# Shaping a nanobody against an acyl carrier protein

The target was the polyketide-8 synthase acyl carrier protein from an unclassified Streptomyces: MTAIKADDKQQIKEIICDILELEEDEISETSRFVEEHDADSMRLIEILSSLELNLGVTIEQADLPRMVNLAGVYEVVAEAAR

The starting binder was a 123-residue nanobody: QVQLQESGGGLVQPGGSLRLSCAASGDISNALIIGWYRQAPGHQRELVAVKVRFRPSKYTESVKGRFTISRDNARKMVYLQMNSLKPEDTAVYYCNAILPLDDLSFDGVYMYWGQGTQVTVSS

A model of the two together, with the target as the first chain:
């Protein structure tokens, strides 16, 4: 079971929207950070470090290519939190 | 390719201080992030301190105000100053650096990890 709690999903979404300077209605689970929301490598690294600090998880380098949208982030965080 | 090697760990009494050092075998001045992680037995590895390029340093709540991350690019060093140490700070500490392989894309980064240095705070 790789689903995460609704409160954790909301926290993740808020962190990402804050870093990408988006309102919550401007992003969907499948919209891509780089191609659709102007994320660059600095913003993506900022997201990674903020998730690790706020959620107490460690994200492996092998999982970074999966963190292309909210759905991918939710899966990676759920797996890292186990 | 870059290799990282930590040093400066050891046994210290509660309330004491240690300065961890992380020597890099190559130039890390272009690192996007430098950080320190720790892992106590039976626990997940956790991020303790992080410096993202162009941002203020950030710390996990349990060490905020006691630990300071810094770097010396000329000497290719990353540091963690640890003050007011507590028994719960006992762990293996690892330094980490994320460098761009290509400044133009997310998949152009690589994470480098050190071997770890043991910090033991006796109680």
């Amino acid at each position: 079971m790789t689903a995460i709690k609704a409160d954790d999903k909301q926290q993740i979404k808020e962190i990402i929207c804050d870093i990408l300077e988006l309102e919550e209605d401007e992003i969907s689970e499948t919209s891509r950070f780089v191609e659709e929301h102007d994320a660059d490598s600095m913003r993506l690294i900022e997201i990674l470090s903020s998730l690790e600090l706020n959620l107490g998880v460690t994200i492996e380098q092998a999982d970074l290519p999966r963190m292309v949208n909210l759905a991918g982030v939710y899966e990676v965080v759920a797996e890292a939190a186990r | 390719q870059v290799q990282l090697q930590e040093s400066g760990g050891g046994l210290v009494q509660p309330g004491g201080s240690l300065r961890l050092s992380c020597a890099a075998s190559g130039d890390i001045s272009n690192a996007l992030i430098i950080g320190w992680y720790r892992q106590a037995p039976g626990h997940q590895r956790e991020l303790v301190a992080v410096k993202v390029r162009f941002r203020p340093s950030k710390y996990t709540e349990s060490v905020k105000g006691r630990f300071t991350i810094s770097r010396d690019n000329a000497r290719k060093m990353v540091y963690l100053q640890m003050n007011s140490l507590k028994p719960e700070d006992t762990a293996v500490y690892y330094c980490n650096a994320i460098l761009p392989l290509d400044d133009l894309s997310f998949d152009g980064v690589y994470m480098y990890w050190g071997q770890g240095t043991q910090v033991t705070v006796s109680s």

The site centered on the target's helical stretch from S41 to L53, with D40 just before it and Q61, L64, P65 and M67 nearby. It offered exposed hydrophobic side chains alongside the acids D40, E46 and E52.

All structures and outcomes here came from computation, and no affinity was measured. Each mutant was built on the best design so far, called the parent, beginning with a nanobody that had no reliable modelled pose. Numbering runs sequentially along each chain, without an antibody scheme.

## 1. F106->Y

This mutation added a hydroxyl to the binder's F106 in CDR3, whose contacts were unknown. Set against the parent, the mutant was predicted to bind less well. It also lacked a dependable pose, leaving the loss unexplained.

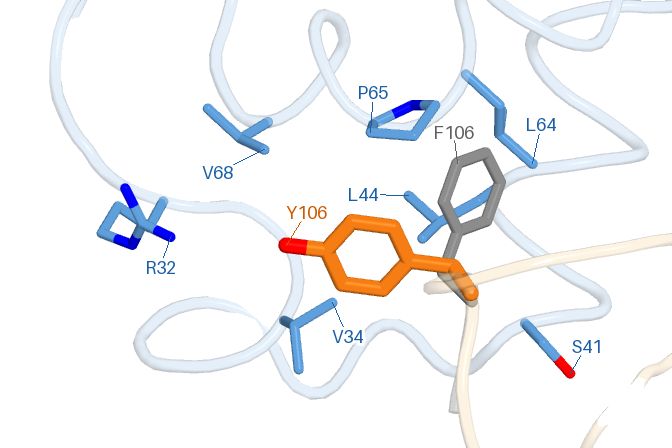
F106->Y near target L44, L64 and P65, with the old side chain gray, the new one orange and target residues blue. Only one of the repeated predictions is pictured each time, with dashes for its possible hydrogen bonds; a bond that most other predictions lack is treated as absent in the text.

## 2. V52->I and M111->F

Neither V52 in the binder's CDR2 nor M111 in CDR3 had known contacts. Introducing the two larger residues left predicted affinity about the same. A pose did emerge, with I52 against target E46 and F111 against target Q61 and L64, but the parent stayed.

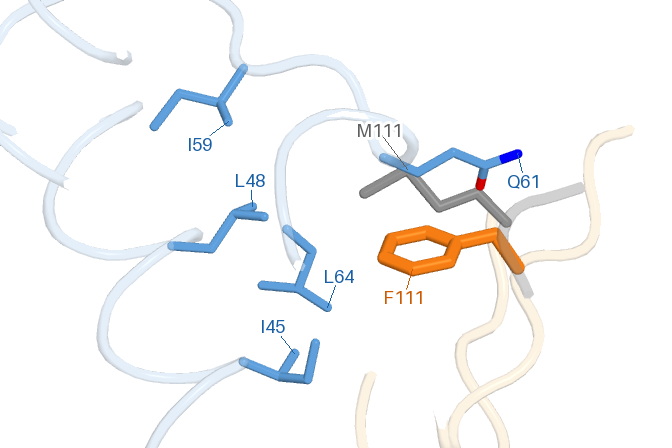
M111->F beside target L48, Q61 and L64.

## 3. I98->S and F106->Y

Both mutations made the still unplaced CDR3 more polar. Compared with the parent, the mutant showed a loss of predicted affinity. There was no pose to interpret, and since F106->Y had already hurt alone, the serine's part was unclear.

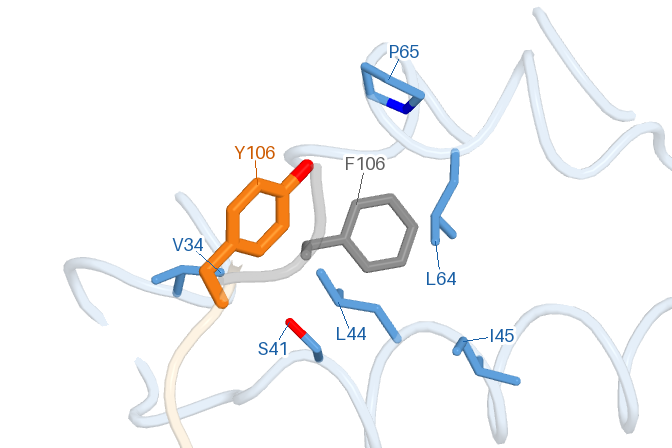
F106->Y near target V34, L44 and L64.

## 4. R55->G and Y59->P

These mutations removed a positive charge and an aromatic ring from CDR2, neither with established contacts. Modelled binding proved inferior to the parent's, again without a settled pose. Glycine loosens a backbone and proline constrains it, so either might have disturbed the loop.

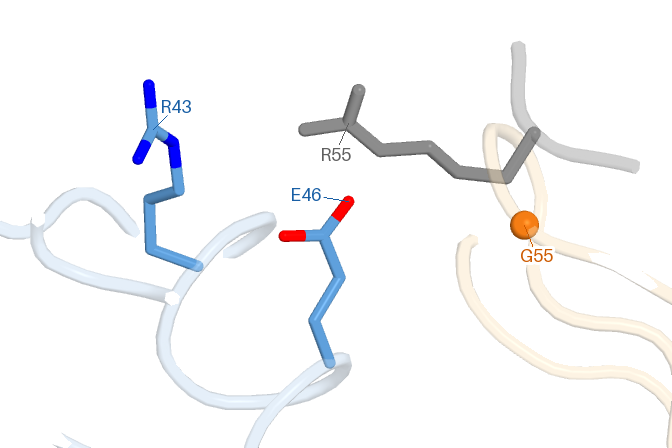
R55->G near target R43 and E46.

## 5. F106->W and M111->F

Two CDR3 residues without known partners gave way to larger aromatics. Introducing them raised predicted affinity, and this mutant became the parent.

W106 lay against target L44, I45, L48, L64 and M67, and hydrogen bonded to the backbone of the last two. F111 met target L48, Q61 and L64. Tryptophan plausibly suited this patch because it pairs a broad hydrophobic face with an NH donor, although it was not tested apart from F111.

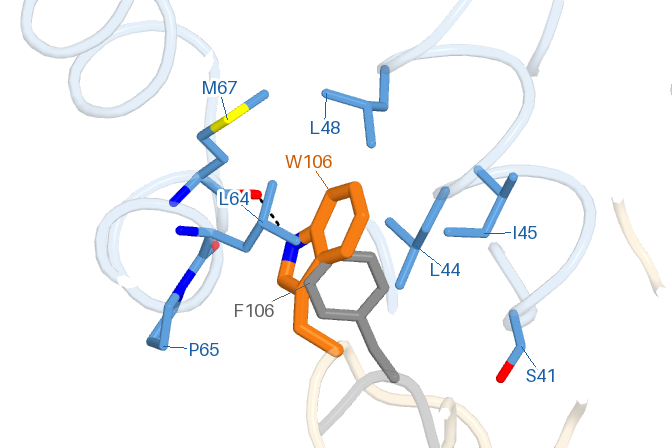
F106->W among target L44, I45, L48, L64 and M67.

## 6. V52->T and S105->A

The binder's V52 rested on target E46, while S105 in CDR3 grazed target S41 and L44. Relative to the parent, computed affinity was essentially unchanged, and the pair was not kept.

T52 only brushed target M42, and A105 made a backbone hydrogen bond to target S41. Small changes seemed tolerable here, or their effects cancelled.

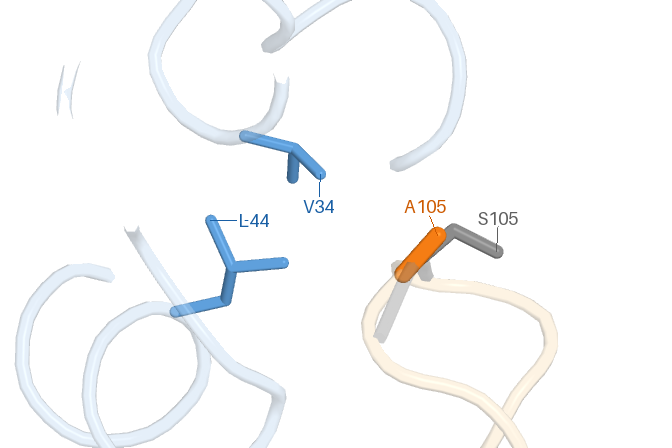
S105->A near target V34 and L44.

## 7. V52->G and W106->Y

V52 touched target E46, and W106 covered the hydrophobic patch while bonding to the backbone of target L64 and M67. Against the parent, the mutant's predicted binding was far weaker.

No reliable pose remained. Glycine removed a side chain, and tyrosine offered a smaller ring with a differently placed donor, so either or both could have been responsible.

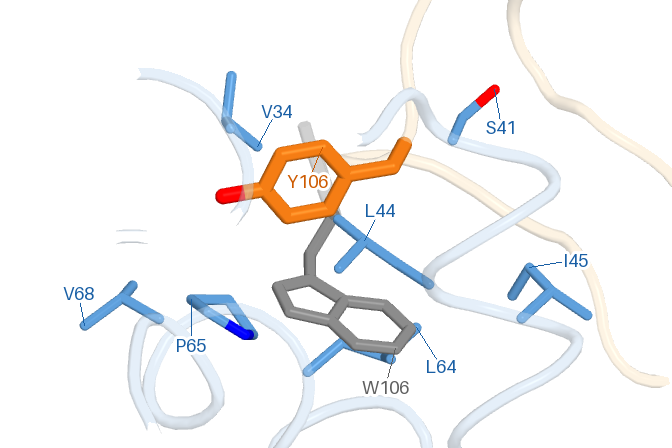
W106->Y near target L44, I45 and L64.

## 8. V52->I and V109->F

The binder's V52 contacted target E46, and V109 in CDR3 reached only target I45. Enlarging both increased predicted affinity, making this the new parent.

I52 stayed on E46, while F109 spread across target S41, L44 and I45. W106 picked up target P65, and F111 let go of target L48. The ring's wider coverage of the helix was a likely explanation, though the two mutations were not separated.

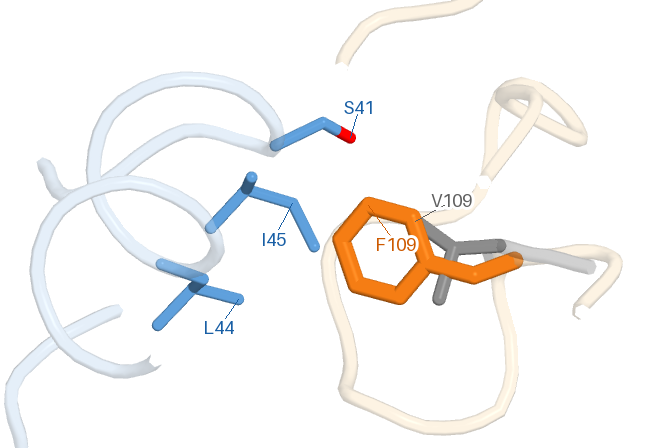
V109->F against target S41, L44 and I45.

## 9. I52->S and F111->L

In the parent, I52 leaned on target E46, and F111 on target Q61 and L64. With both replaced, the binder showed a large drop in predicted affinity.

It could no longer be placed with confidence. Both changes removed nonpolar surface, but this mutant alone could not say which mattered.

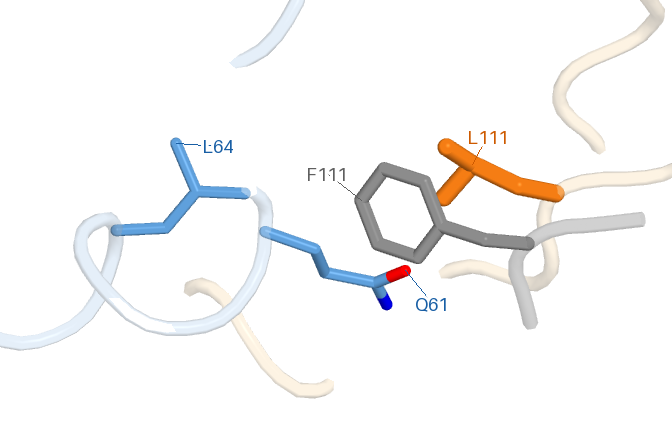
F111->L beside target Q61 and L64.

## 10. W106->L and F109->V

Together, the binder's W106 and F109 covered the target from S41, L44, I45 and L48 across to L64, P65 and M67. The mutant was computed to bind more weakly than the parent.

L106 kept only target L44, and V109 only target I45. The backbone hydrogen bonds from position 106 vanished, as did the contact between binder L104 and target D40. The smaller side chains were hydrophobic, but apparently too short to span the patch.

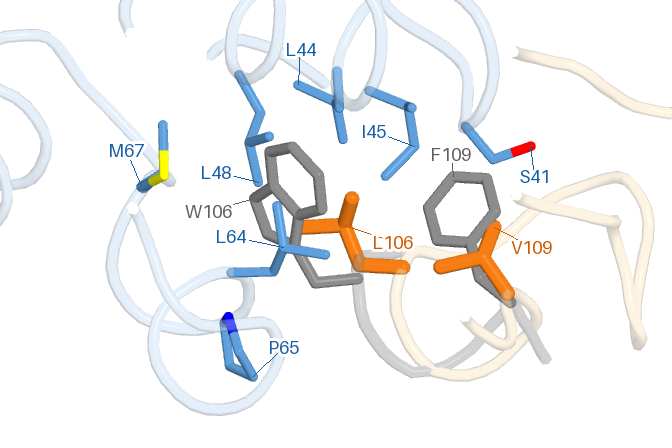
W106->L and F109->V near target L44, I45, L48 and L64.

## 11. S105->E and W106->Y

The binder's S105 skimmed target L44, while W106 bridged from L44 and L48 to L64, P65 and M67. Introducing glutamate and tyrosine lowered predicted affinity.

Y106 settled against target V34, S41 and L44, without tryptophan's hydrogen bonds. The E105 backbone bonded to target S41 and F109 reached target L64, but binder L32 and D103 lost S41, and L104 lost target D40. The displaced ring may have been costly, as may an added acid near D40.

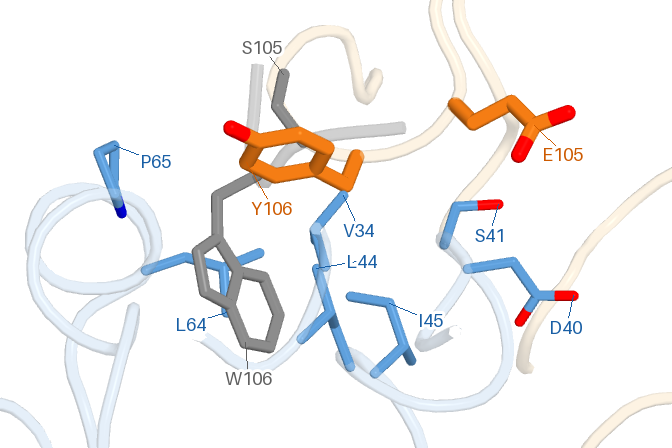
W106->Y and S105->E near target V34, D40, S41 and L44.

## 12. F111->L

This time the binder's F111, which sat against target Q61 and L64, was changed alone. Compared with the parent, expected affinity fell steeply.

The pose dissolved too, suggesting that leucine could not replace the ring's size and flat face. This mutation was enough to account for mutant 9, so that result said little about serine at 52.

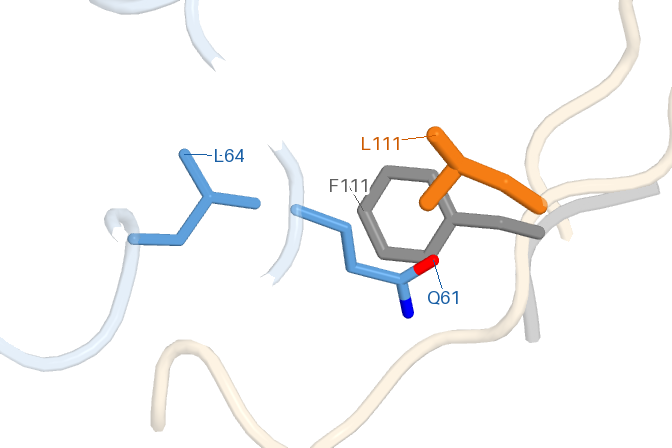
F111->L next to target Q61 and L64.

## 13. I52->R and L104->Y

The binder's I52 touched target E46, and L104 in CDR3 touched target D40. Predicted binding was poorer than the parent's.

Arginine might have paired with E46, but no trustworthy pose appeared. Either bulkier residue could have crowded the interface.

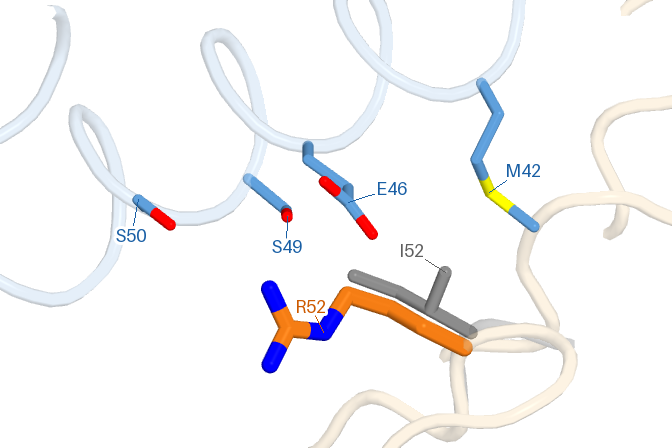
I52->R near target M42, E46, S49 and S50.

## 14. N30->G and L99->T

Neither N30 in CDR1 nor L99 in CDR3 touched the target consistently. Replacing them kept predicted affinity at about the same level, and the parent was retained.

The new residues made no lasting contacts either, probably explaining the tolerance. Binder D103 lost its backbone hydrogen bond to target S41 at no evident cost.

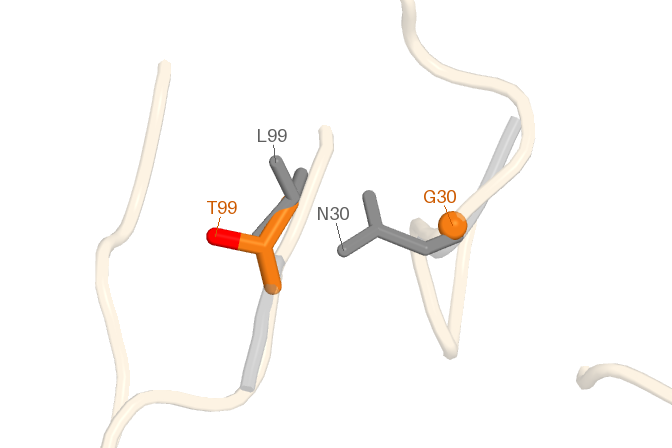
N30->G and L99->T, with no target residue close enough to be drawn.

## 15. I98->R

The binder's I98 in CDR3 rested against target I45. Relative to the parent, the arginine mutant lost predicted affinity.

R98 contacted target L48 and formed a salt bridge with target E52, while the backbones of F109 and F111 bonded to target Q61. However, W106 lost target P65 and its hydrogen bond to target L64, and F109 lost target L44. The new polar contacts apparently did not repay the disturbed hydrophobic fit.

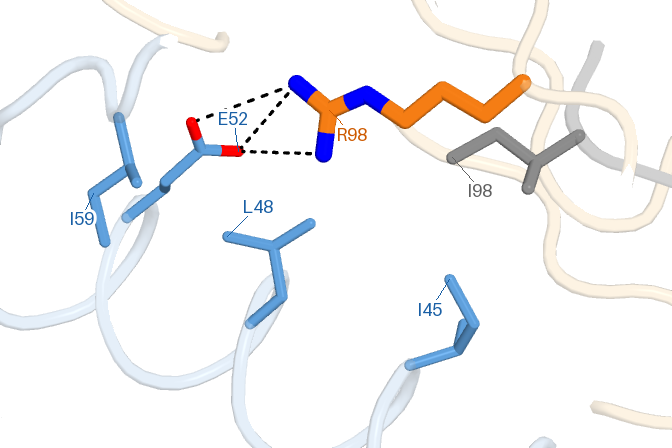
I98->R among target I45, L48 and E52.

## 16. I33->R

The binder's I33 in CDR1 also lay against target I45. Set against the parent, the mutant was predicted to bind far more strongly, and it was kept.

R33 preserved the I45 contact and added a hydrogen bond to target S49. Binder I52 gained target M42 and I45, while D103 lost its bond to target S41. Arginine's long stem probably stood in for isoleucine while its tip reached a polar partner, with the aromatic contacts left intact.

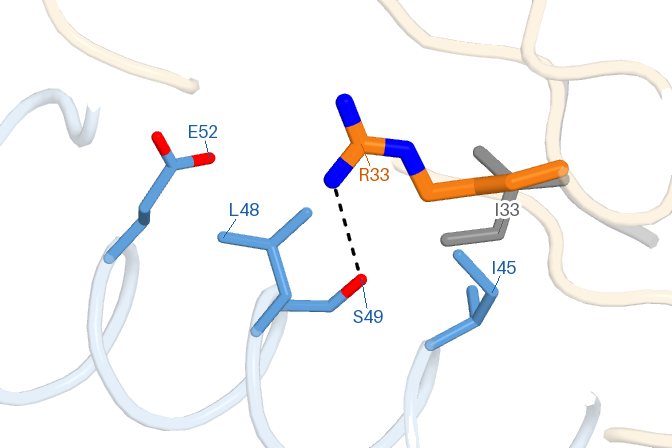
I33->R beside target I45, L48, S49 and E52.

## The final design

Mutant 16 was the best overall, with a confidently modelled interface and far better predicted binding than the start. It carried I33->R, V52->I, F106->W, V109->F and M111->F.

Its sequence was: QVQLQESGGGLVQPGGSLRLSCAASGDISNALRIGWYRQAPGHQRELVAVKIRFRPSKYTESVKGRFTISRDNARKMVYLQMNSLKPEDTAVYYCNAILPLDDLSWDGFYFYWGQGTQVTVSS

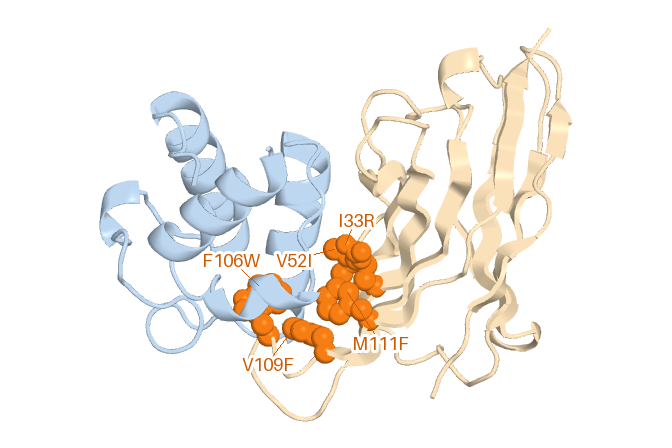
The final complex, with the target pale blue, the binder pale orange and side chains that differ from the start as orange spheres.

## What this target wants

The predictions favored three aromatics in CDR3 over the target's hydrophobic patch. Binder W106 spanned L44, L48, L64, P65 and M67 and bonded to the target backbone, F109 covered S41, L44 and I45, and F111 met Q61 and L64. Only at 111 was the ring's contribution isolated.

Around target I45, they favored isoleucine over arginine at binder position 98, but arginine at 33, where it could also reach target S49. Position 52 accepted medium, branched side chains. Unchanged binder residues completed the modelled interface: L32 on target M42 and I45, L104 on D40, R55 in a salt bridge with E46, and framework Y37, R45 and L47 on E52, T58 and L53, respectively.

The predictions argued against shrinking the aromatics, putting tyrosine at 106, or gaining a salt bridge at the expense of the hydrophobic fit.